# Fitting a minibinder to a helix-turn-helix regulator

A tyrosine sits near the end of a long helix in our target, a helix-turn-helix transcriptional regulator from Oligoflexus. Our starting minibinder lays its three helices across this tyrosine and the surface beside it. All structures here are predicted, and every effect on binding is a computed judgment of the modelled interface, never a measurement.

Target: MKPDVKVPIAAFSKKYNLSPREQDVLRLMIDRVVNAEDISQKLGISQNTVRIHVKNINNKVGARSKTEILSAFIDFLESYYERILSGGAQEPHQVPT

Starting binder: QEQEEEAEEFLEMFSGNPEERMEEYRAYMRQLSQMRQSVLEHYRRRAESATDPEEAARIESIIQILENIFATLEAFLEAARRALA

This is the structural model for those sequences.
């Protein structure tokens, strides 16, 4: 129906083999929750653990900072949305209403 | 204060004296600005040529998502500019 960011976050996470917690951190950054204190509070983990997750995302994506993680995600989104617009939603299985 | 942490993280990507780091920052800002303009213009042109209202609505949603992410990037980079100044 209408594009959102949740499906491409999952697809990006699969492409780069992000763990579920790393995916949670990415989602928060996309929702503009970007500092370690706020992320740590929302996930119920320490700020140090948040920084470790960000470091791991950096390593997996080939990025050096949160800014570069988000730039890589924008690049991924361009390809993702282009497929949606060019072919429509061609999913392997659709849930019946 | 949290913006200072993000600025420090970003600036650690660069080495050199403050003038060299400011030049790298400016180059990165130019690339980001070009990326933003190119990406958003592409989808705005697609929206202009769309005849199906559902397609136009999908493209508008894509533009909104991209603008929000660019706004987050710009906030990080503004904090870095202040740290360099």
């Amino acid at each position: 129906m209408k594009p959102d960011v949740k499906v491409p976050i999952a697809a990006f996470s699969k492409k780069y083999n992000l763990s579920p917690r790393e995916q949670d951190v990415l989602r928060l950054m996309i929702d503009r929750v970007v500092n370690a204190e706020d992320i740590s509070q929302k996930l119920g983990i320490s700020q140090n653990t948040v920084r470790i997750h960000v470091k791991n995302i950096n390593n997996k994506v080939g990025a050096r900072s949160k800014t570069e993680i988000l730039s890589a995600f924008i690049d991924f989104l361009e390809s993702y949305y282009e497929r949606i617009l060019s072919g429509g939603a061609q999913e392997p299985h659709q849930v019946p209403t | 204060q949290e913006q200072e942490e993000e600025a420090e993280e970003f600036l650690e990507m660069f080495s050199g004296n403050p003038e060299e780091r400011m030049e790298e920052y400016r180059a990165y800002m130019r690339q980001l600005s070009q990326m933003r303009q190119s990406v958003l213009e592409h989808y705005r042109r697609r929206a202009e040529s769309a005849t199906d209202p559902e397609e136009a609505a999908r493209i508008e949603s894509i533009i909104q998502i991209l603008e929000n992410i660019f706004a987050t990037l710009e906030a990080f980079l503004e904090a870095a500019r202040r740290a360099l100044a």

Every swap is made in the binder. Each mutant builds on the running best, initially the starting design, and its swaps carry forward only if it ranks higher.

## Mutant 1

Q: What happens if we change methionine 35 to asparagine and isoleucine 62 to phenylalanine?

A: Predicted binding is weaker. On binder helix 2, Asn35 loses methionine's contact with target Ile74. On helix 3, Phe62 keeps target Tyr81 but trades Pro3 and Leu85 for Leu77. Either loss of nonpolar contact could be responsible.

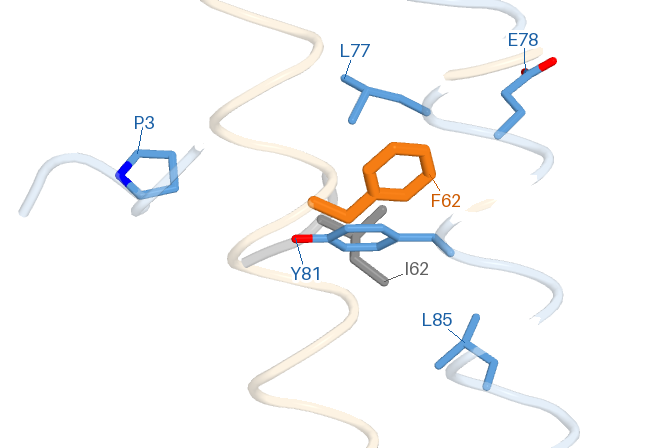
Isoleucine 62 to phenylalanine, with the old side chain gray, the new one orange, and target residues including Pro3 and Tyr81 blue. The close-ups each come from a single predicted structure, whose polar contacts are dashed; the text follows the consensus of the predictions, so the two can differ.

## Mutant 2

Q: How about glutamate 6 to arginine, arginine 46 to lysine and isoleucine 69 to leucine?

A: This mutant ranks lower. On binder helix 1, Arg6 gives up the salt bridge to target Lys66, a plausible cost of reversing the charge. Lys46 still pairs with target Glu82 but leaves Leu85, while Leu69 keeps isoleucine's partners.

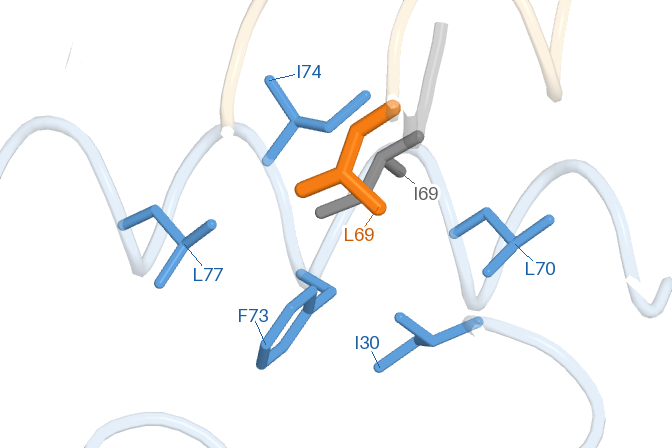
Isoleucine 69 to leucine, beside target Ile30, Phe73 and Ile74.

## Mutant 3

Q: What do isoleucine 65 to valine, alanine 71 to serine and leucine 73 to phenylalanine do on helix 3?

A: They are expected to hurt. Val65 trades target Asp4 and Tyr81 for Pro3, and the new serine only grazes target Arg32. The phenylalanine reaches target Ser71 and Ile74 while binder Met35 loses that isoleucine, suggesting competition for space.

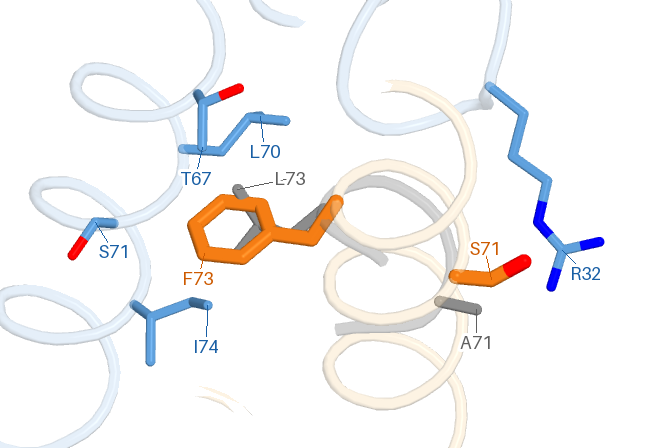
Leucine 73 to phenylalanine and alanine 71 to serine, with target Arg32, Ser71 and Ile74.

## Mutant 4

Q: Suppose we take methionine 35 to aspartate and leucine 73 to tyrosine?

A: The design ranks lower. Tyr73 hydrogen-bonds to target Ser71 but leaves Leu70, and Asp35 loses target Ile74. The new bond may not repay the lost hydrophobic contact.

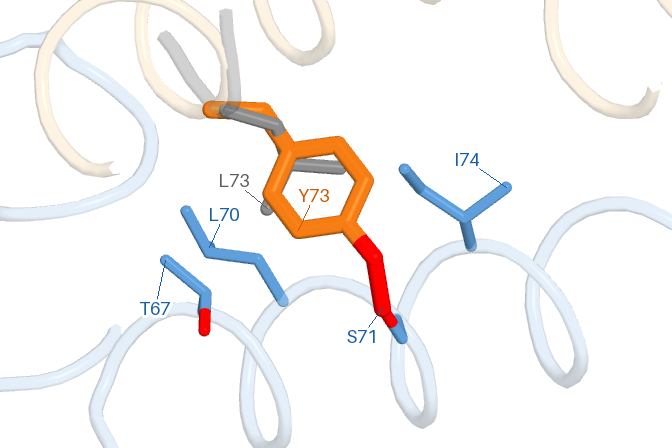
Leucine 73 to tyrosine, among target Thr67, Leu70, Ser71 and Ile74.

## Mutant 5

Q: What follows from isoleucine 65 to aspartate and leucine 77 to methionine?

A: Weaker binding is predicted. Asp65 stays against target Val5 and hydrogen-bonds to Tyr81, but a carboxylate probably sits poorly on this largely nonpolar patch near the target's acidic Asp4. Met77, like the leucine before it, hardly reaches target Thr67.

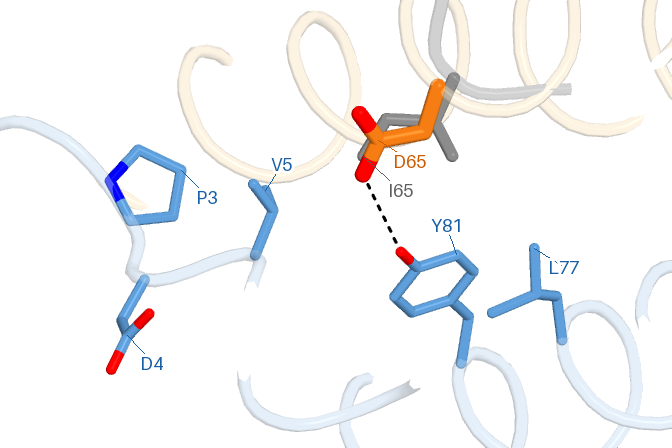
Isoleucine 65 to aspartate, near target Asp4, Val5 and Tyr81.

## Mutant 6

Q: How about glutamate 2 to arginine with leucine 73 to glutamine?

A: The pair is expected to help and becomes the running best. Arg2 removes a negative charge near target Glu37, probably easing repulsion. Gln73 keeps leucine's contacts with target Thr67 and Leu70, adding hydrogen bonds to the target's Ser71 and Thr67 backbone. Either swap could supply the gain.

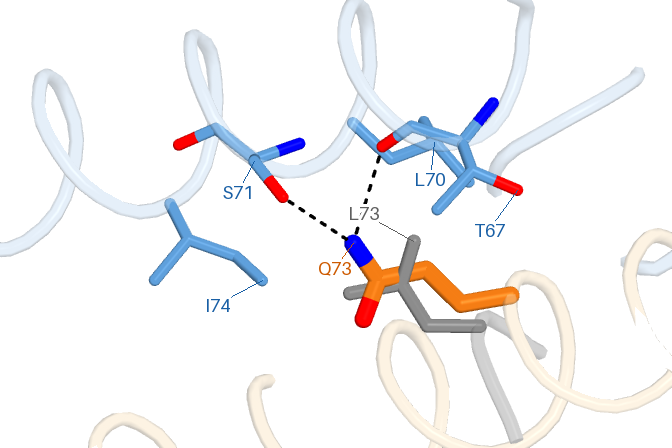
Leucine 73 to glutamine, beside target Thr67, Leu70 and Ser71.

## Mutant 7

Q: Where do glutamine 73 to tyrosine and phenylalanine 76 to leucine leave us?

A: The mutant ranks lower. Tyr73 keeps the hydrogen bond to target Ser71 but loses the one to the Thr67 backbone. Leu76 gives up target Met29 and Leu70 while gaining Thr67, so it may fill this hydrophobic spot less well than the ring.

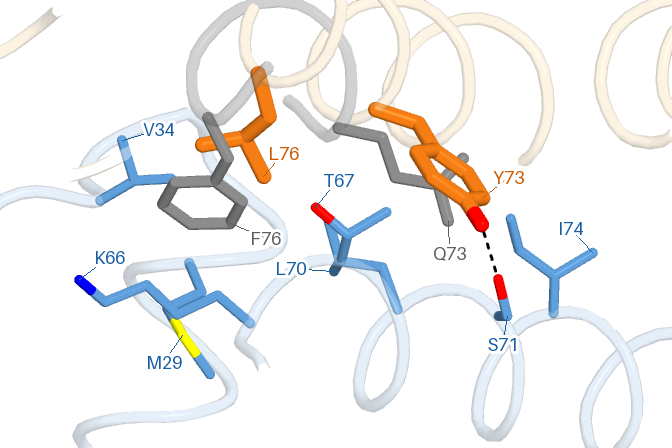
Glutamine 73 to tyrosine and phenylalanine 76 to leucine, with target Val34, Thr67 and Leu70.

## Mutant 8

Q: What if we change arginine 46 to tyrosine and isoleucine 65 to tyrosine?

A: Predicted binding is far weaker. The binder cannot be placed reliably, so its new contacts are unknown. Tyrosine cannot reproduce Arg46's salt bridge to target Glu82, and it may be too bulky where Ile65 meets target Asp4 and Val5.

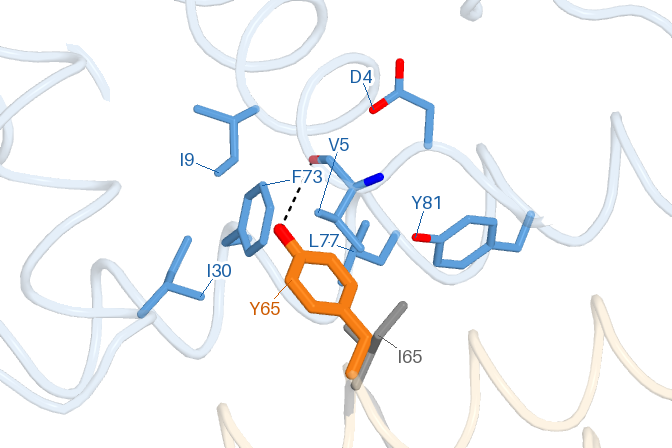
Isoleucine 65 to tyrosine, with target Asp4, Val5 and Tyr81.

## Mutant 9

Q: What comes of glutamate 6 to valine and alanine 71 to serine?

A: The ranking is about level, so the running best stays. Val6 loses the salt bridge to target Lys66, and the serine only brushes target Arg32. New links from binder Arg2 to target Asp38 and binder Glu5 to target Ala36 may compensate.

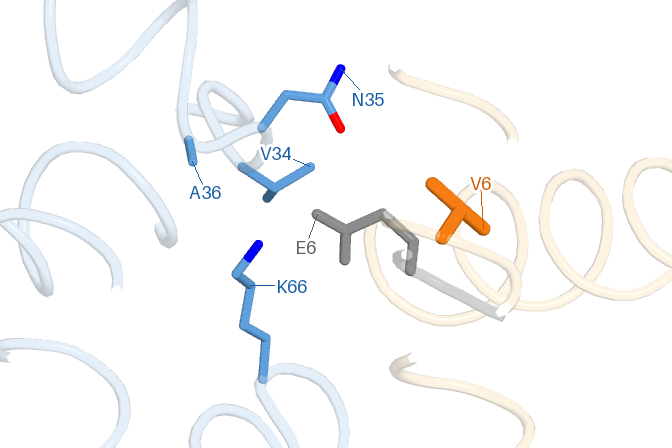
Glutamate 6 to valine, near target Asn35 and Lys66.

## Mutant 10

Q: And histidine 42 to lysine with arginine 58 to phenylalanine?

A: Predicted binding is stronger, and both swaps carry forward. Lys42 replaces a hydrogen bond to target Glu82 with a salt bridge to Glu78. Where Arg58 meets only target Pro3, Phe58 also covers Met1, Lys2, Ile84 and Leu85. Charge pairing and nonpolar burial are both plausible contributors.

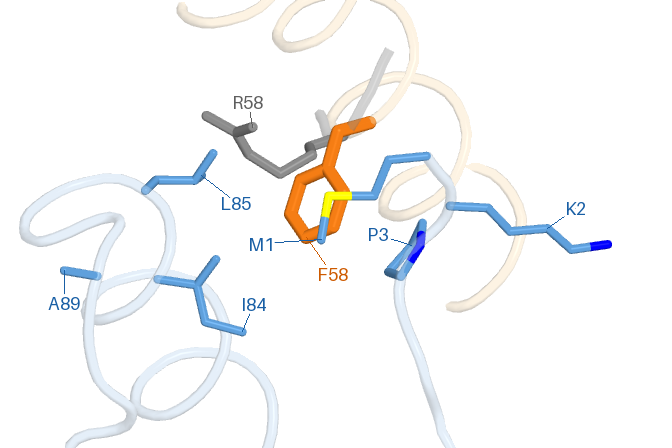
Arginine 58 to phenylalanine, among target Met1, Pro3, Ile84 and Leu85.

## Mutant 11

Q: How do arginine 2 to glutamine, phenylalanine 58 to leucine and isoleucine 62 to threonine fare?

A: Together they are expected to hurt. Gln2 lacks the salt bridge that Arg2 now makes with target Glu37. Leu58 and Thr62 both touch target Tyr81 but release Pro3, which suggests a looser hold on the target's N-terminus.

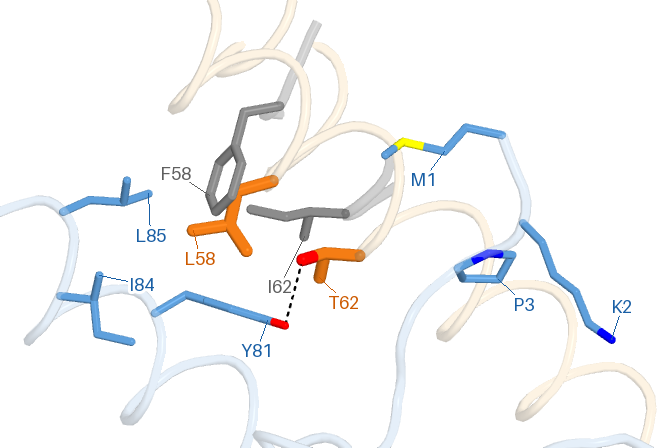
Phenylalanine 58 to leucine and isoleucine 62 to threonine, with target Pro3, Tyr81 and Leu85.

## Mutant 12

Q: What about glutamate 9 to aspartate and glutamine 73 to isoleucine?

A: Predicted binding is essentially unchanged, and neither swap is kept. Asp9 holds the backbone of target Lys66 but loses the salt bridge, while binder Glu5 gains one there. Ile73 rests against target Thr67 and Leu70 without glutamine's hydrogen bonds, so those may be dispensable.

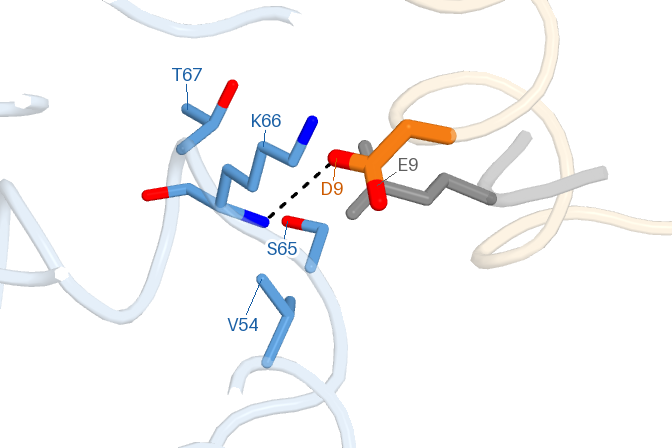
Glutamate 9 to aspartate, beside target Ser65 and Lys66.

## Mutant 13

Q: Suppose we change glutamine 73 to tryptophan and phenylalanine 76 to glutamine?

A: This ranks far lower. Trp73 still meets target Thr67 and Leu70 but forms no hydrogen bonds with the target. Gln76 only skims target Val34, Lys66 and Leu70, where the phenylalanine sits snugly. Excess bulk and lost hydrophobic cover could both matter.

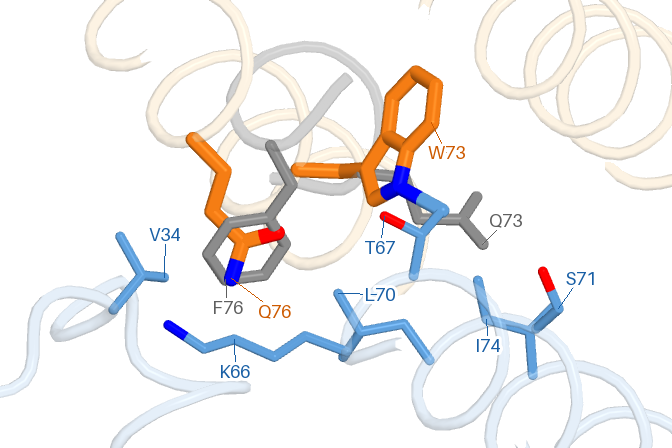
Glutamine 73 to tryptophan and phenylalanine 76 to glutamine, with target Val34, Lys66 and Leu70.

## Mutant 14

Q: What happens with glutamate 55 to tryptophan and glutamine 73 to phenylalanine?

A: Much weaker binding is predicted. Trp55 gains contact with target Pro3 and Leu85. The phenylalanine reaches target Ile74 but forfeits the hydrogen bonds to Thr67 and Ser71. A ring may crowd this spot, though the contacts do not explain so large a drop.

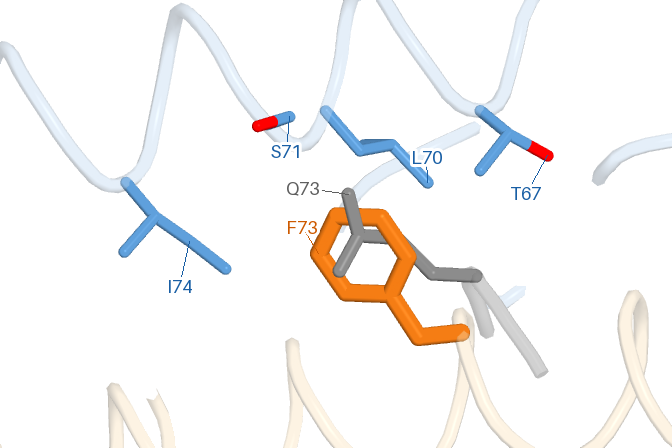
Glutamine 73 to phenylalanine, among target Thr67, Leu70, Ser71 and Ile74.

## Mutant 15

Q: How about glutamate 9 to asparagine and valine 39 to asparagine?

A: These swaps are expected to hurt. Asn9 loses both the salt bridge and the backbone hydrogen bond to target Lys66, perhaps because it is shorter and neutral. Asn39 retains little of valine's contact with target Glu78.

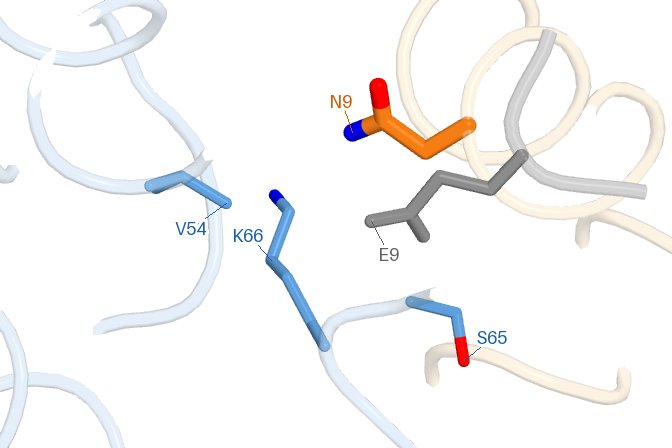
Glutamate 9 to asparagine, near target Ser65 and Lys66.

## Mutant 16

Q: What do glutamate 55 to arginine, isoleucine 62 to valine and glutamine 73 to isoleucine do together?

A: They rank higher and give a new running best. Arg55 lies against target Leu85, which glutamate scarcely reaches, and hydrogen-bonds to its backbone. Val62 keeps target Pro3 and Tyr81, while Ile73 keeps only target Leu70. Arginine's reach may explain the gain, but no mutant isolates it.

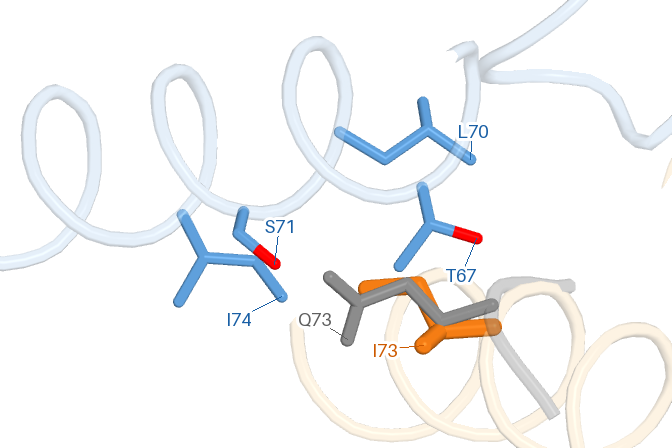
Glutamine 73 to isoleucine, beside target Thr67 and Leu70.

## Mutant 17

Q: What follows from glutamate 9 to aspartate and isoleucine 65 to glutamine?

A: Predicted binding weakens. Asp9 adds hydrogen bonds to target Thr67, and Gln65 gains one to target Tyr81 but leaves Pro3. Since Asp9 is tolerated in mutant 12, polarity at binder position 65 is the likelier cost.

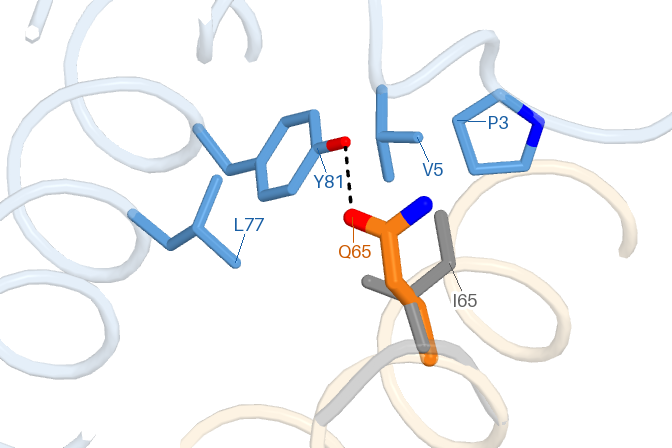
Isoleucine 65 to glutamine, among target Pro3, Val5 and Tyr81.

## Mutant 18

Q: And glutamate 9 to aspartate, methionine 13 to valine and serine 38 to arginine?

A: The combination ranks lower. Arg38 creates a salt bridge to target Glu78, and Asp9 keeps the backbone bond to target Lys66. However, the shorter Val13 loses target Ser65 and Glu68, and binder Glu6 loses its salt bridge, suggesting helix 1 sits less securely.

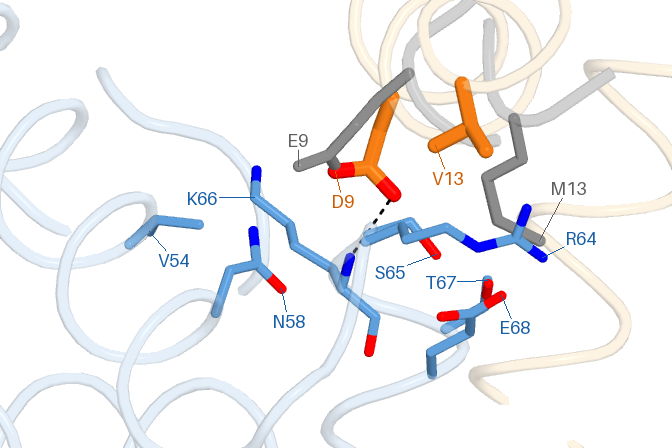
Glutamate 9 to aspartate and methionine 13 to valine, with target Arg64, Ser65, Lys66 and Glu68.

## Mutant 19

Q: What comes of isoleucine 69 to leucine and alanine 71 to glycine?

A: The pair is expected to hurt. Leu69 keeps target Ile30, Phe73 and Ile74 but loses Leu70. Gly71, like alanine, only grazes target Arg32, though its flexibility may destabilize binder helix 3.

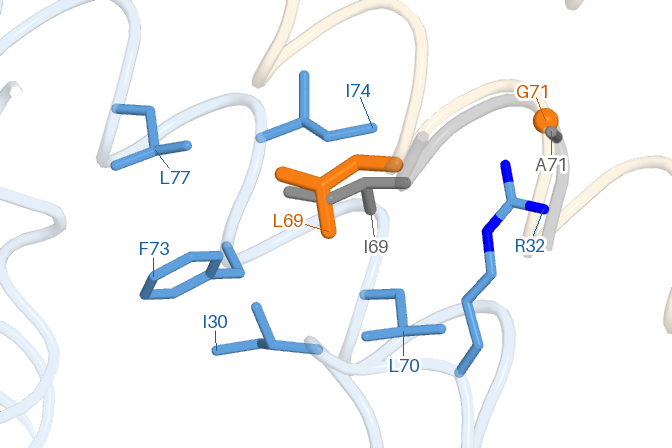
Isoleucine 69 to leucine and alanine 71 to glycine, with target Ile30, Arg32 and Leu70.

## What this target wants

The overall best is mutant 16, which ranks far above the start and has a confidently predicted interface. It carries Arg2, Lys42, Arg55, Phe58, Val62 and Ile73.

Final binder: QRQEEEAEEFLEMFSGNPEERMEEYRAYMRQLSQMRQSVLEKYRRRAESATDPERAAFIESVIQILENIFATIEAFLEAARRALA

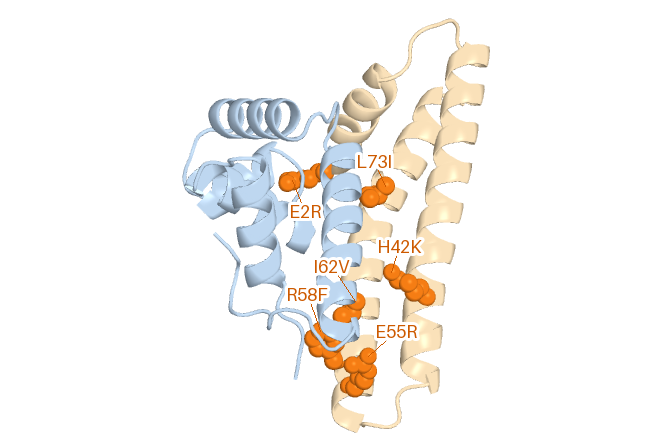
The final complex, with the target pale blue, the binder pale orange and side chains that differ from the start as orange spheres.

The predictions favor a hydrophobic face on binder helix 3. Phe58, Val62 and Ile65 cover the target patch formed by Pro3, Val5, Tyr81 and Leu85, while binder Ile69, Ile73 and Phe76 surround target Leu70. Phenylalanine appears to suit binder positions 58 and 76, but position 73 favors a medium side chain such as isoleucine or glutamine: every mutant with a ring there ranks lower.

Around this face, the predictions favor complementary charges. Binder Lys42 and Arg46 meet the target's acidic Glu78 and Glu82, binder Arg2 meets target Asp38, and helix 1 glutamates face target Arg51 and Lys66. Long side chains complete the rim, with binder Met13, Met35 and Arg55 reaching target Glu68, Ile74 and Leu85, respectively.

The predictions disfavor polar replacements at binder positions 35, 39, 62, 65 and 76, rings at 62 and 65, and leucine at 69. Because the swaps come in groups, each preference is an inference. Across these mutants, an added hydrogen bond or salt bridge seldom seems to repay lost hydrophobic fit.